# Redesigning a nanobody against an SRPBCC family protein

The surface covered by the nanobody lay where helices, strands and connecting loops meet on an SRPBCC family protein from a Solirubrobacterales bacterium. It presented a mixture of aromatic, aliphatic, polar and charged side chains.

Target sequence: MSDGGDAAAFAFVSRWELSAPREAVWDALVDFNNWPRWWPALEKVVETIHGGPDGIGQKATAAWRGPFGYSLNMEIEAVERIHPDYLRGVAAGDVEGEGVWRLGDGGDGWTSIEFDWNVRATKRWMVALAPVARPLFVSGHDHVMKEGAQGLANHLSCDLRDFSASAD

Starting nanobody (VHH): QVQLVESGGGLVQSGDSLRLSCTASGRTFNILLSGWYRQAPGKRRELVADILSNGSKDYADSVKGRFTISRDNTKDTVYLQMNSLKPEDTAVYYCNALSLKSFRFYWGKGTQVTVSS

Predicted structure:
Amino acid sequence: MSDGGDAAAFAFVSRWELSAPREAVWDALVDFNNWPRWWPALEKVVETIHGGPDGIGQKATAAWRGPFGYSLNMEIEAVERIHPDYLRGVAAGDVEGEGVWRLGDGGDGWTSIEFDWNVRATKRWMVALAPVARPLFVSGHDHVMKEGAQGLANHLSCDLRDFSASAD
Amino acid sequence: QVQLVESGGGLVQSGDSLRLSCTASGRTFNILLSGWYRQAPGKRRELVADILSNGSKDYADSVKGRFTISRDNTKDTVYLQMNSLKPEDTAVYYCNALSLKSFRFYWGKGTQVTVSS
């Protein structure tokens, strides 16, 4: 099966840097229930299962602003954490796949952030539109991520630099 | 440009049937998807049924076997035939359409369906 036969699959990568300690960025990212306070496109989070002491196994439903005014609804499960560098979650619902956060040294006291979002749309209308509307879906995701990067900077009272986003 | 107008709602008794209509006006070419949603007081809007331009249909589990969506392209109208109505079907029913020309969802204003026991 080729990726050309599944035009509704996306591999997004977003990168940016924050002038904040890595530990502060980590603490904000693992606090998923608080994300709606700083991430404009994240409309609602409802935790359905508490994670263990390390946060693994936490599940929550999330409603995101989606394309054309559609609200994307998904369940996210935290499946891997390596403090303070790496978070992995899996998604089901309107999209399915996984997301990976990687934190690193951006130099000069900055923290580098990479988010990989590898998902497939599951809604019939998204799958039907994907061959012709893929650039709009990509642009929408990039906008959501830019808002999130700036929102996190505001939340941590720090600066944002070098935001970039791409998709294959 | 696309305006959607629902009709056919009303007050009925449990076990009755109703047929909702949604007529599109304006420039209606290139409609990929037409659908019916419903919203009861205090609840989230939920999909009831939809139909793609290729004729493919989907239904919520709660209405399978009782409701039928259909489309008449000569009249630019989408129908929802609702049989064996139950009080839990009480809601405002909205039609929508996704246009490939504008890449926008259009929504009707809704029509009330009330099913008494």
């Amino acid at each position: 099966m080729s990726d050309g036969g599944d035009a509704a699959a996306f591999a997004f990568v977003s990168r940016w840097e924050l002038s904040a300690p890595r530990e502060a960025v980590w603490d904000a990212l693992v606090d998923f229930n608080n994300w709606p306070r700083w991430w404009p496109a994240l409309e609602k989070v409802v935790e359905t299962i508490h994670g263990g002491p390390d946060g693994i196994g936490q599940k929550a439903t999330a409603a995101w602003r989606g394309p054309f005014g559609y609200s994307l609804n998904m369940e996210i499960e935290a499946v891997e954490r390596i403090h303070p560098d790496y978070l992995r979650g899996v998604a089901a619902g309107d999209v399915e796949g996984e997301g990976v956060w990687r934190l690193g040294d951006g130099g000069d006291g900055w923290t580098s952030i990479e988010f990989d979002w590898n998902v497939r749309a599951t809604k019939r209308w998204m799958v039907a539109l994907a061959p012709v509307a893929r650039p709009l879906f990509v642009s929408g995701h990039d906008h959501v991520m830019k808002e999130g990067a700036q929102g996190l900077a505001n939340h941590l009272s720090c600066d944002l630099r070098d935001f970039s986003a791409s998709a294959d | 440009q696309v305006q959607l107008v629902e009709s056919g709602g009303g007050l009925v008794q449990s076990g009755d049937s109703l047929r909702l209509s949604c007529t599109a006006s304006g420039r209606t070419f290139n409609i990929l998807l037409s659908g019916w949603y419903r919203q009861a007081p205090g609840k989230r809007r939920e999909l009831v049924a939809d139909i793609l331009s290729n004729g493919s249909k989907d239904y919520a589990d709660s209405v399978k076997g009782r409701f039928t969506i259909s489309r008449d392209n000569t009249k630019d109208t989408v129908y929802l035939q609702m049989n064996s109505l139950k009080p839990e079907d009480t809601a405002v029913y909205y039609c929508n359409a996704l246009s490939l020309k504008s890449f926008r969802f259009y929504w009707g204003k809704g029509t009330q369906v009330t099913v008494s026991s």

All structures and binding effects were computed, not measured. Residues were numbered sequentially along each chain, without an antibody numbering scheme. Each round made substitutions in the best design so far, beginning with a nanobody that could not be placed reliably on the target.

## Round 1: S56→W

With S56→W in CDR2, the nanobody was predicted to bind more weakly. A small hydroxyl side chain became a bulky indole, but neither version had a dependable pose, so contacts could not explain the loss.

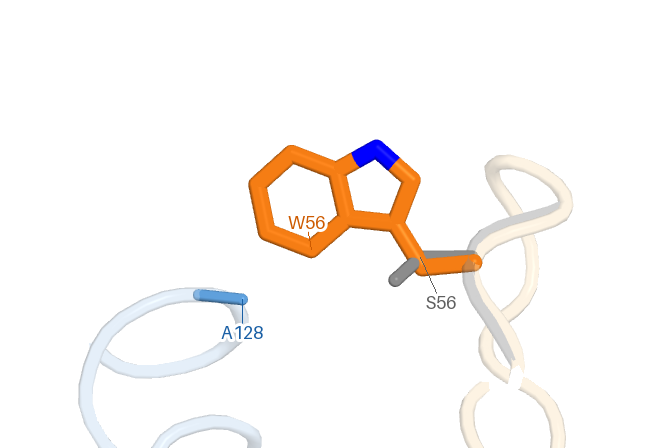
S56→W near target A128, with the old side chain gray, the new one orange and the target blue. Here and below, any dashes link polar atoms that lie close in one sampled model; the text follows the consensus of the predictions, so the two can differ.

## Round 2: L32→R + F103→A

L32→R in CDR1 and F103→A in CDR3 gave weaker predicted binding. Both removed hydrophobic side chains, though with the placement still uncertain, the cause remained open.

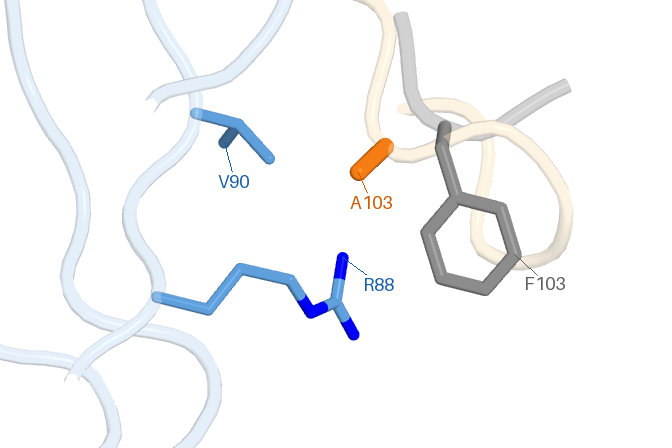
F103→A with target R88 and V90.

## Round 3: F105→Y

The CDR3 variant F105→Y was predicted to bind more weakly. No trustworthy pose showed what the added hydroxyl did, and the starting design was kept.

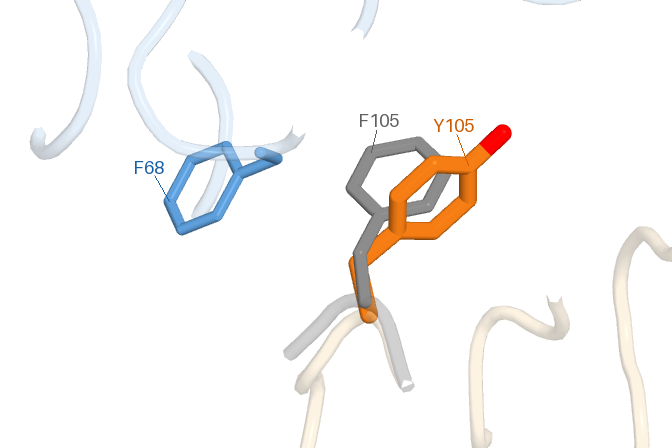
F105→Y with target F68.

## Round 4: D58→G + R104→T

Carrying D58→G in CDR2 and R104→T in CDR3, the nanobody was predicted to bind far more tightly. A well-defined pose emerged, in which G58 grazed target R124 and T104 hydrogen-bonded to the backbone of target F68. The smaller, uncharged residues may have let the loops settle against the surface, although neither was tested alone. Both were carried forward.

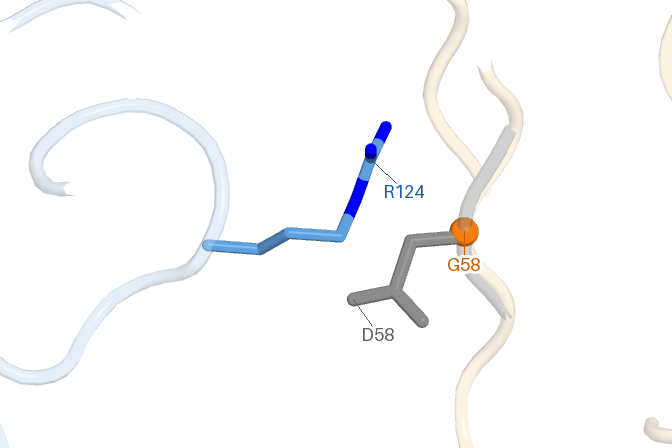
D58→G with target R124.

## Round 5: L33→W + F105→Y

Predicted binding fell sharply with L33→W in CDR1 and F105→Y. Both original residues had rested against target W125, and F105 had also met target G69 and Y70 and shared a backbone hydrogen bond with target F68. The pose became uncertain, perhaps because the larger side chains crowded this aromatic patch.

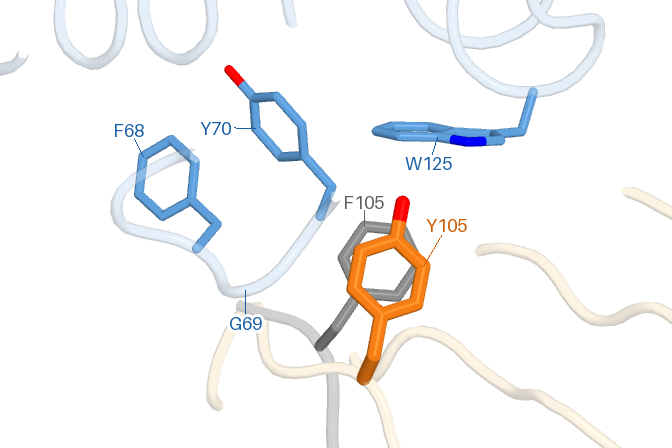
F105→Y with target F68, G69, Y70 and W125.

## Round 6: D50→W + F105→N

The variant with D50→W in CDR2 and F105→N was predicted to bind far more weakly. Tryptophan could not replace the salt bridge from D50 to target R124, and asparagine offered no ring to target Y70 and W125. Either loss might explain why no clear pose remained.

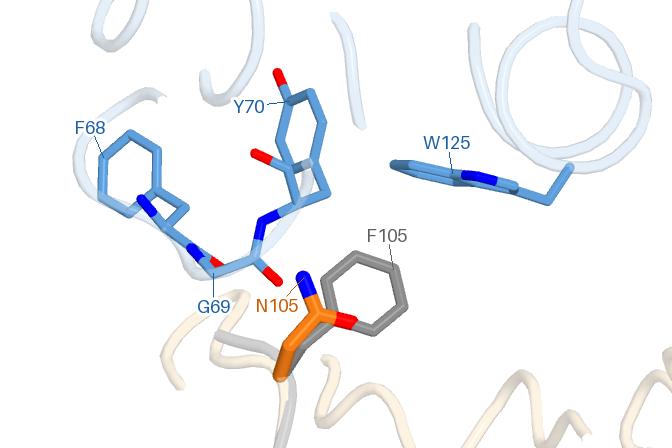
F105→N with target F68, G69, Y70 and W125.

## Round 7: F105→Y

Made alone on the round 4 design, F105→Y greatly weakened predicted binding. One added hydroxyl was enough to unsettle the pose, suggesting that the space by target G69, Y70 and W125 was too tight or too nonpolar for it. This substitution alone could have accounted for round 5.

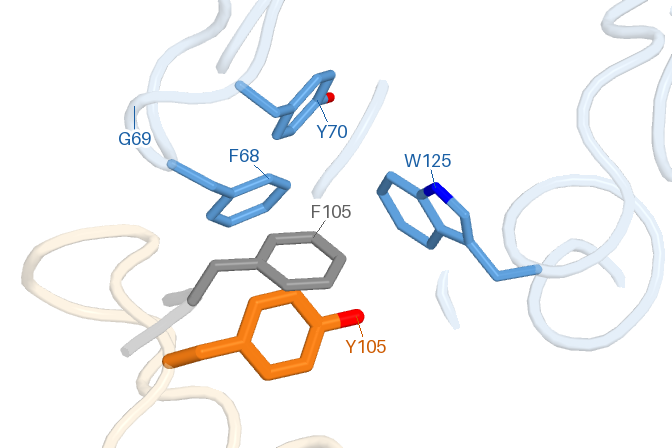
F105→Y beside target F68, G69, Y70 and W125.

## Round 8: S56→K + L98→Y

With S56→K in CDR2 and L98→Y in CDR3, the design was predicted to bind much more weakly and had no reliable placement. S56 had hydrogen-bonded to target R124, which would probably repel a lysine. L98 had lain against target W125, where tyrosine would add both bulk and a polar tip.

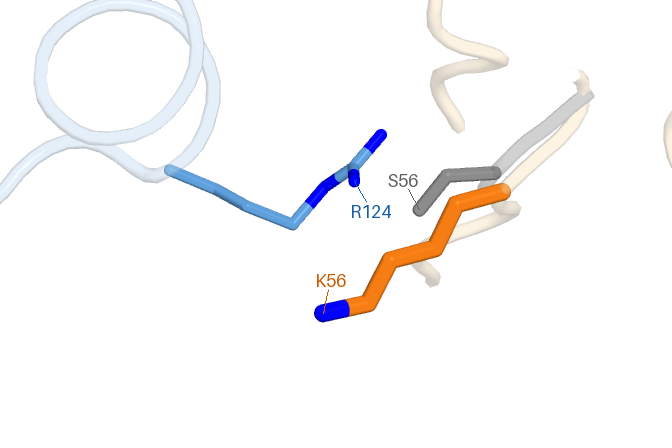
S56→K with target R124.

## Round 9: L52→Q + F103→Y

L52→Q in CDR2 and F103→Y produced a large drop in predicted affinity. L52 had touched target L129, and F103 had touched target L136. Both substitutions brought polar groups to contacts with leucines, a plausible reason why the pose was lost.

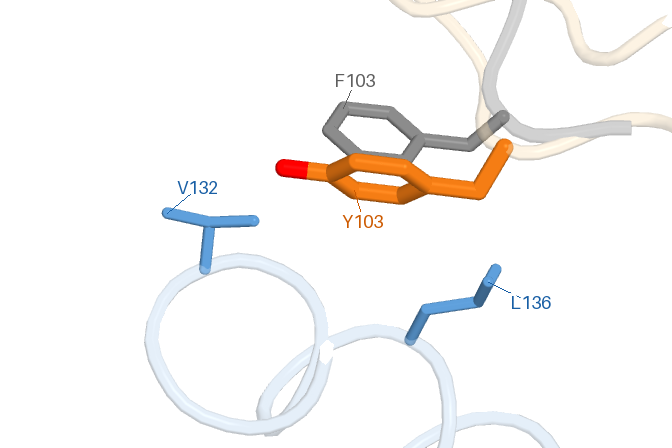
F103→Y with target V132 and L136.

## Round 10: D50→E + L52→W

The CDR2 variant D50→E + L52→W was predicted to bind far more weakly, and its position was unresolved. Glutamate kept the charge but may have been too long for the salt bridge to target R124. Alternatively, tryptophan may not have fitted where leucine had met target L129.

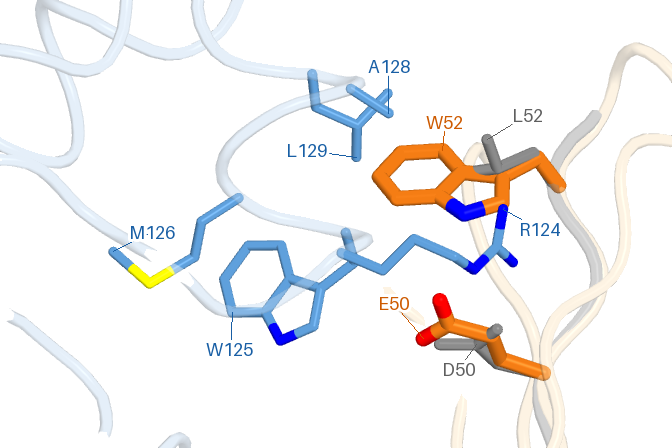
D50→E + L52→W with target R124, W125, M126, A128 and L129.

## Round 11: L98→F

After L98→F in CDR3, the nanobody was predicted to bind more tightly. Leucine had contacted target W125, whereas the phenyl ring reached target F68 and L129, probably filling the nonpolar space between them better.

Binder Y37 gained a hydrogen bond to target Y70, D50 packed against target R124, and L52 shifted from target L129 to A128. Binder F105 lost its backbone hydrogen bond to target F68 and its contact with target G69. This became the best design so far.

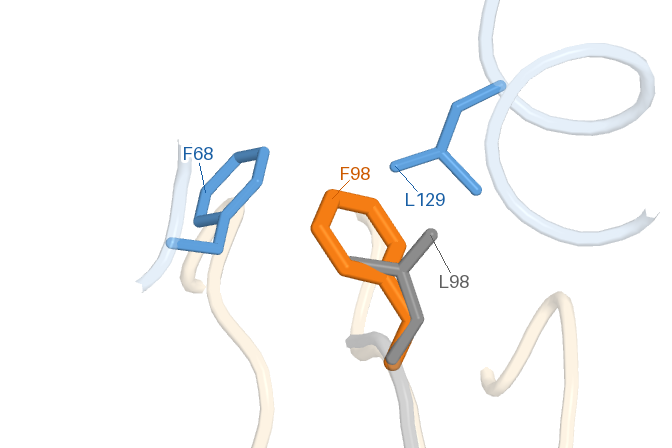
L98→F with target F68 and L129.

## Round 12: S56→W + K57→W

Placing S56→W and K57→W side by side in CDR2 made predicted binding much weaker. S56 had formed a backbone hydrogen bond with target R124, which K57 only brushed. Two indoles may have overcrowded this spot, as no convincing pose survived.

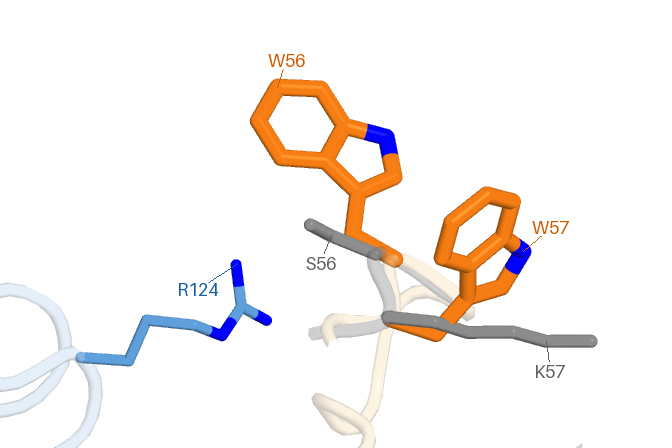
S56→W + K57→W with target R124.

## Round 13: D50→Q + G58→R

The design bearing D50→Q + G58→R was predicted to bind far more weakly and could not be placed with confidence. Glutamine removed the charge that had paired with target R124, while arginine put a like charge where glycine had skimmed that residue. Both probably made CDR2 a poorer electrostatic match.

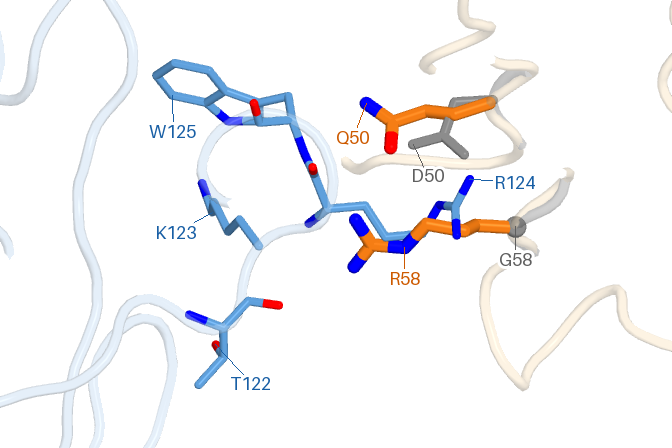
D50→Q + G58→R with target T122, K123, R124 and W125.

## Round 14: L100→S + F103→Q

Together, L100→S and F103→Q in CDR3 tightened predicted binding. L100 had leaned on target V132, while S100 made no lasting contact. F103 had packed against target F68, V132 and A133; Q103 instead hydrogen-bonded to the backbone of target V132 and L136 and lay against target P135. An amide may have suited this accessible backbone better than a ring, but the two substitutions were not separated.

Elsewhere, binder L33 reached target L129, R44 packed against target E43, and R45 approached the like-charged target R65. Binder Y37 and S56 lost hydrogen bonds, and D50 lost its packing on target R124 while keeping the salt bridge. Both substitutions were carried forward.

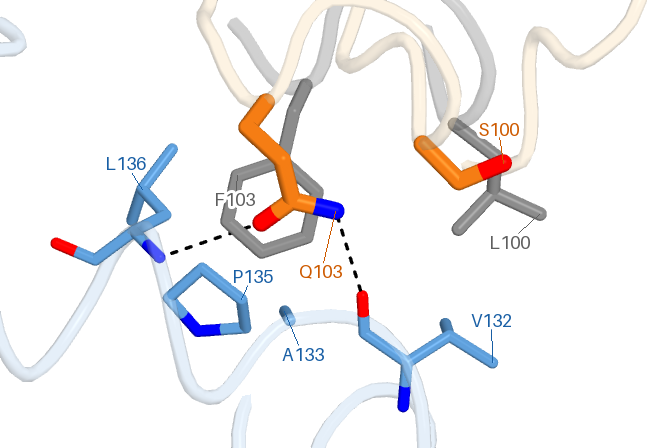
L100→S + F103→Q with target V132, A133, P135 and L136.

## Round 15: L52→M

With L52→M alone, the nanobody was predicted to bind far more weakly. Leucine had by then touched both target A128 and L129, but methionine kept only A128, and binder F98 lost target A133 and L136. Regained hydrogen bonds from binder Y37 and S56 evidently did not compensate. Leucine's branched shape seemed to matter beyond its hydrophobicity.

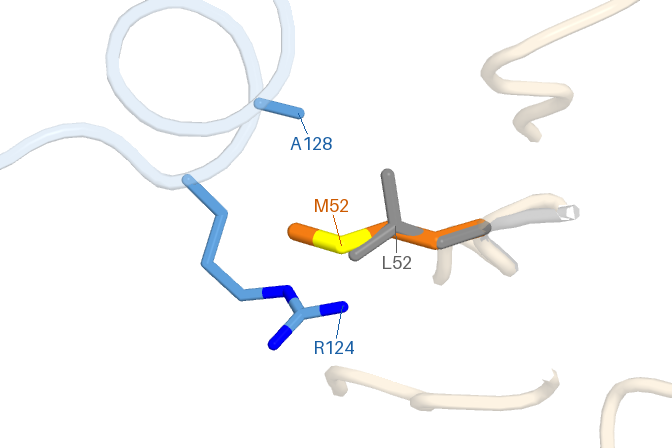
L52→M with target R124 and A128.

## Round 16: F29→S + K57→P

F29→S in CDR1 and K57→P in CDR2 left predicted binding essentially unchanged. Position 29 made no persistent target contact in either version, and position 57 only brushed target R124, which probably explained the tolerance. Binder S56 regained a backbone hydrogen bond to that arginine, but the pair was not kept.

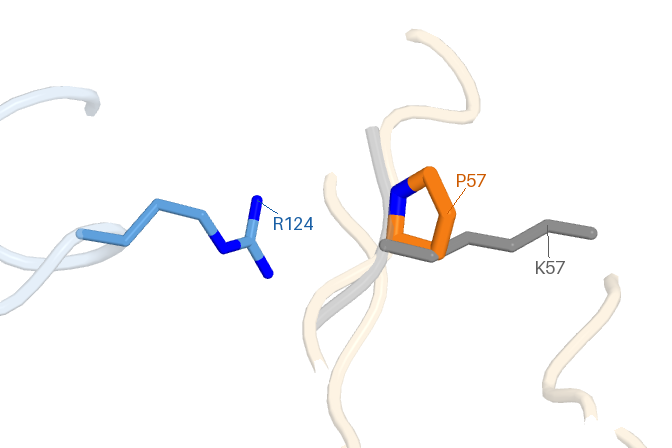
K57→P with target R124.

## Round 17: L52→M + F105→L

The L52→M + F105→L variant was predicted to bind much more weakly and lacked a settled pose. Methionine had already proved costly beside target A128 and L129. Removing the ring that met target Y70, W125 and L136 may have added to the damage.

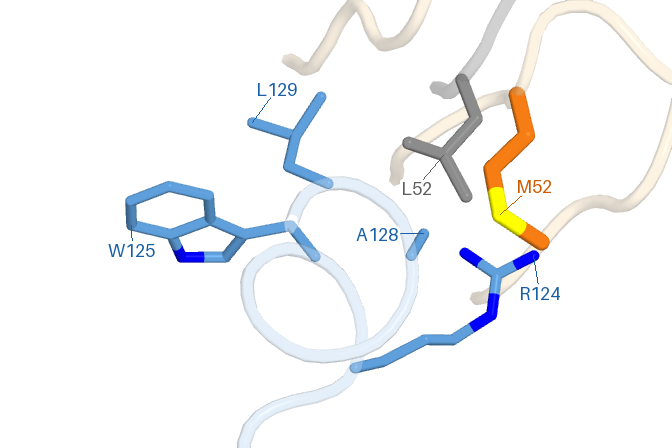
L52→M with target R124, W125, A128 and L129.

## The final design

The round 14 design was the best overall and was predicted to bind far more tightly than the start, with a confidently modelled interface. It carried D58→G + L98→F + L100→S + F103→Q + R104→T.

Final sequence: QVQLVESGGGLVQSGDSLRLSCTASGRTFNILLSGWYRQAPGKRRELVADILSNGSKGYADSVKGRFTISRDNTKDTVYLQMNSLKPEDTAVYYCNAFSSKSQTFYWGKGTQVTVSS

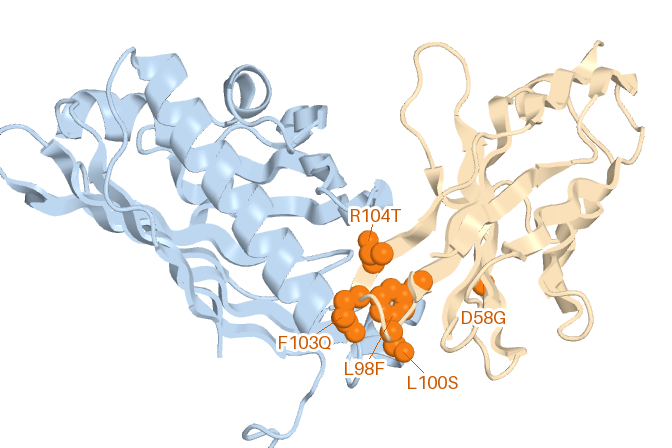
The final complex, with the target pale blue, the binder pale orange and side chains that differ from the start as orange spheres.

## What the predictions favored

The predictions favored a closely fitted nonpolar center. Binder F105 lay against target Y70, W125 and L136, F98 against target L129, A133 and L136, and L52 against target A128 and L129, with binder L32 and L33 alongside. Single substitutions gave the clearest evidence: phenylalanine over tyrosine at 105, phenylalanine over leucine at 98, and leucine over methionine at 52.

Around target R124, the preferred CDR2 had aspartate at 50 for the salt bridge, serine at 56 for a hydrogen bond, and glycine at 58. In CDR3, the favored combination was serine at 100, glutamine at 103 bonding to the target backbone, and threonine at 104 against target F68. These preferences came mostly from paired substitutions, so individual contributions were less certain. In the unaltered framework, R44 formed a salt bridge with target E43, while R45 and W107 hydrogen-bonded to the backbone of target G69 and F68, respectively.

Binder positions 29 and 57 appeared to allow some change. The predictions argued against adding bulk or positive charge near target R124, putting polar groups into the nonpolar center, and assuming that a chemically similar residue would fit at binder position 52 or 105.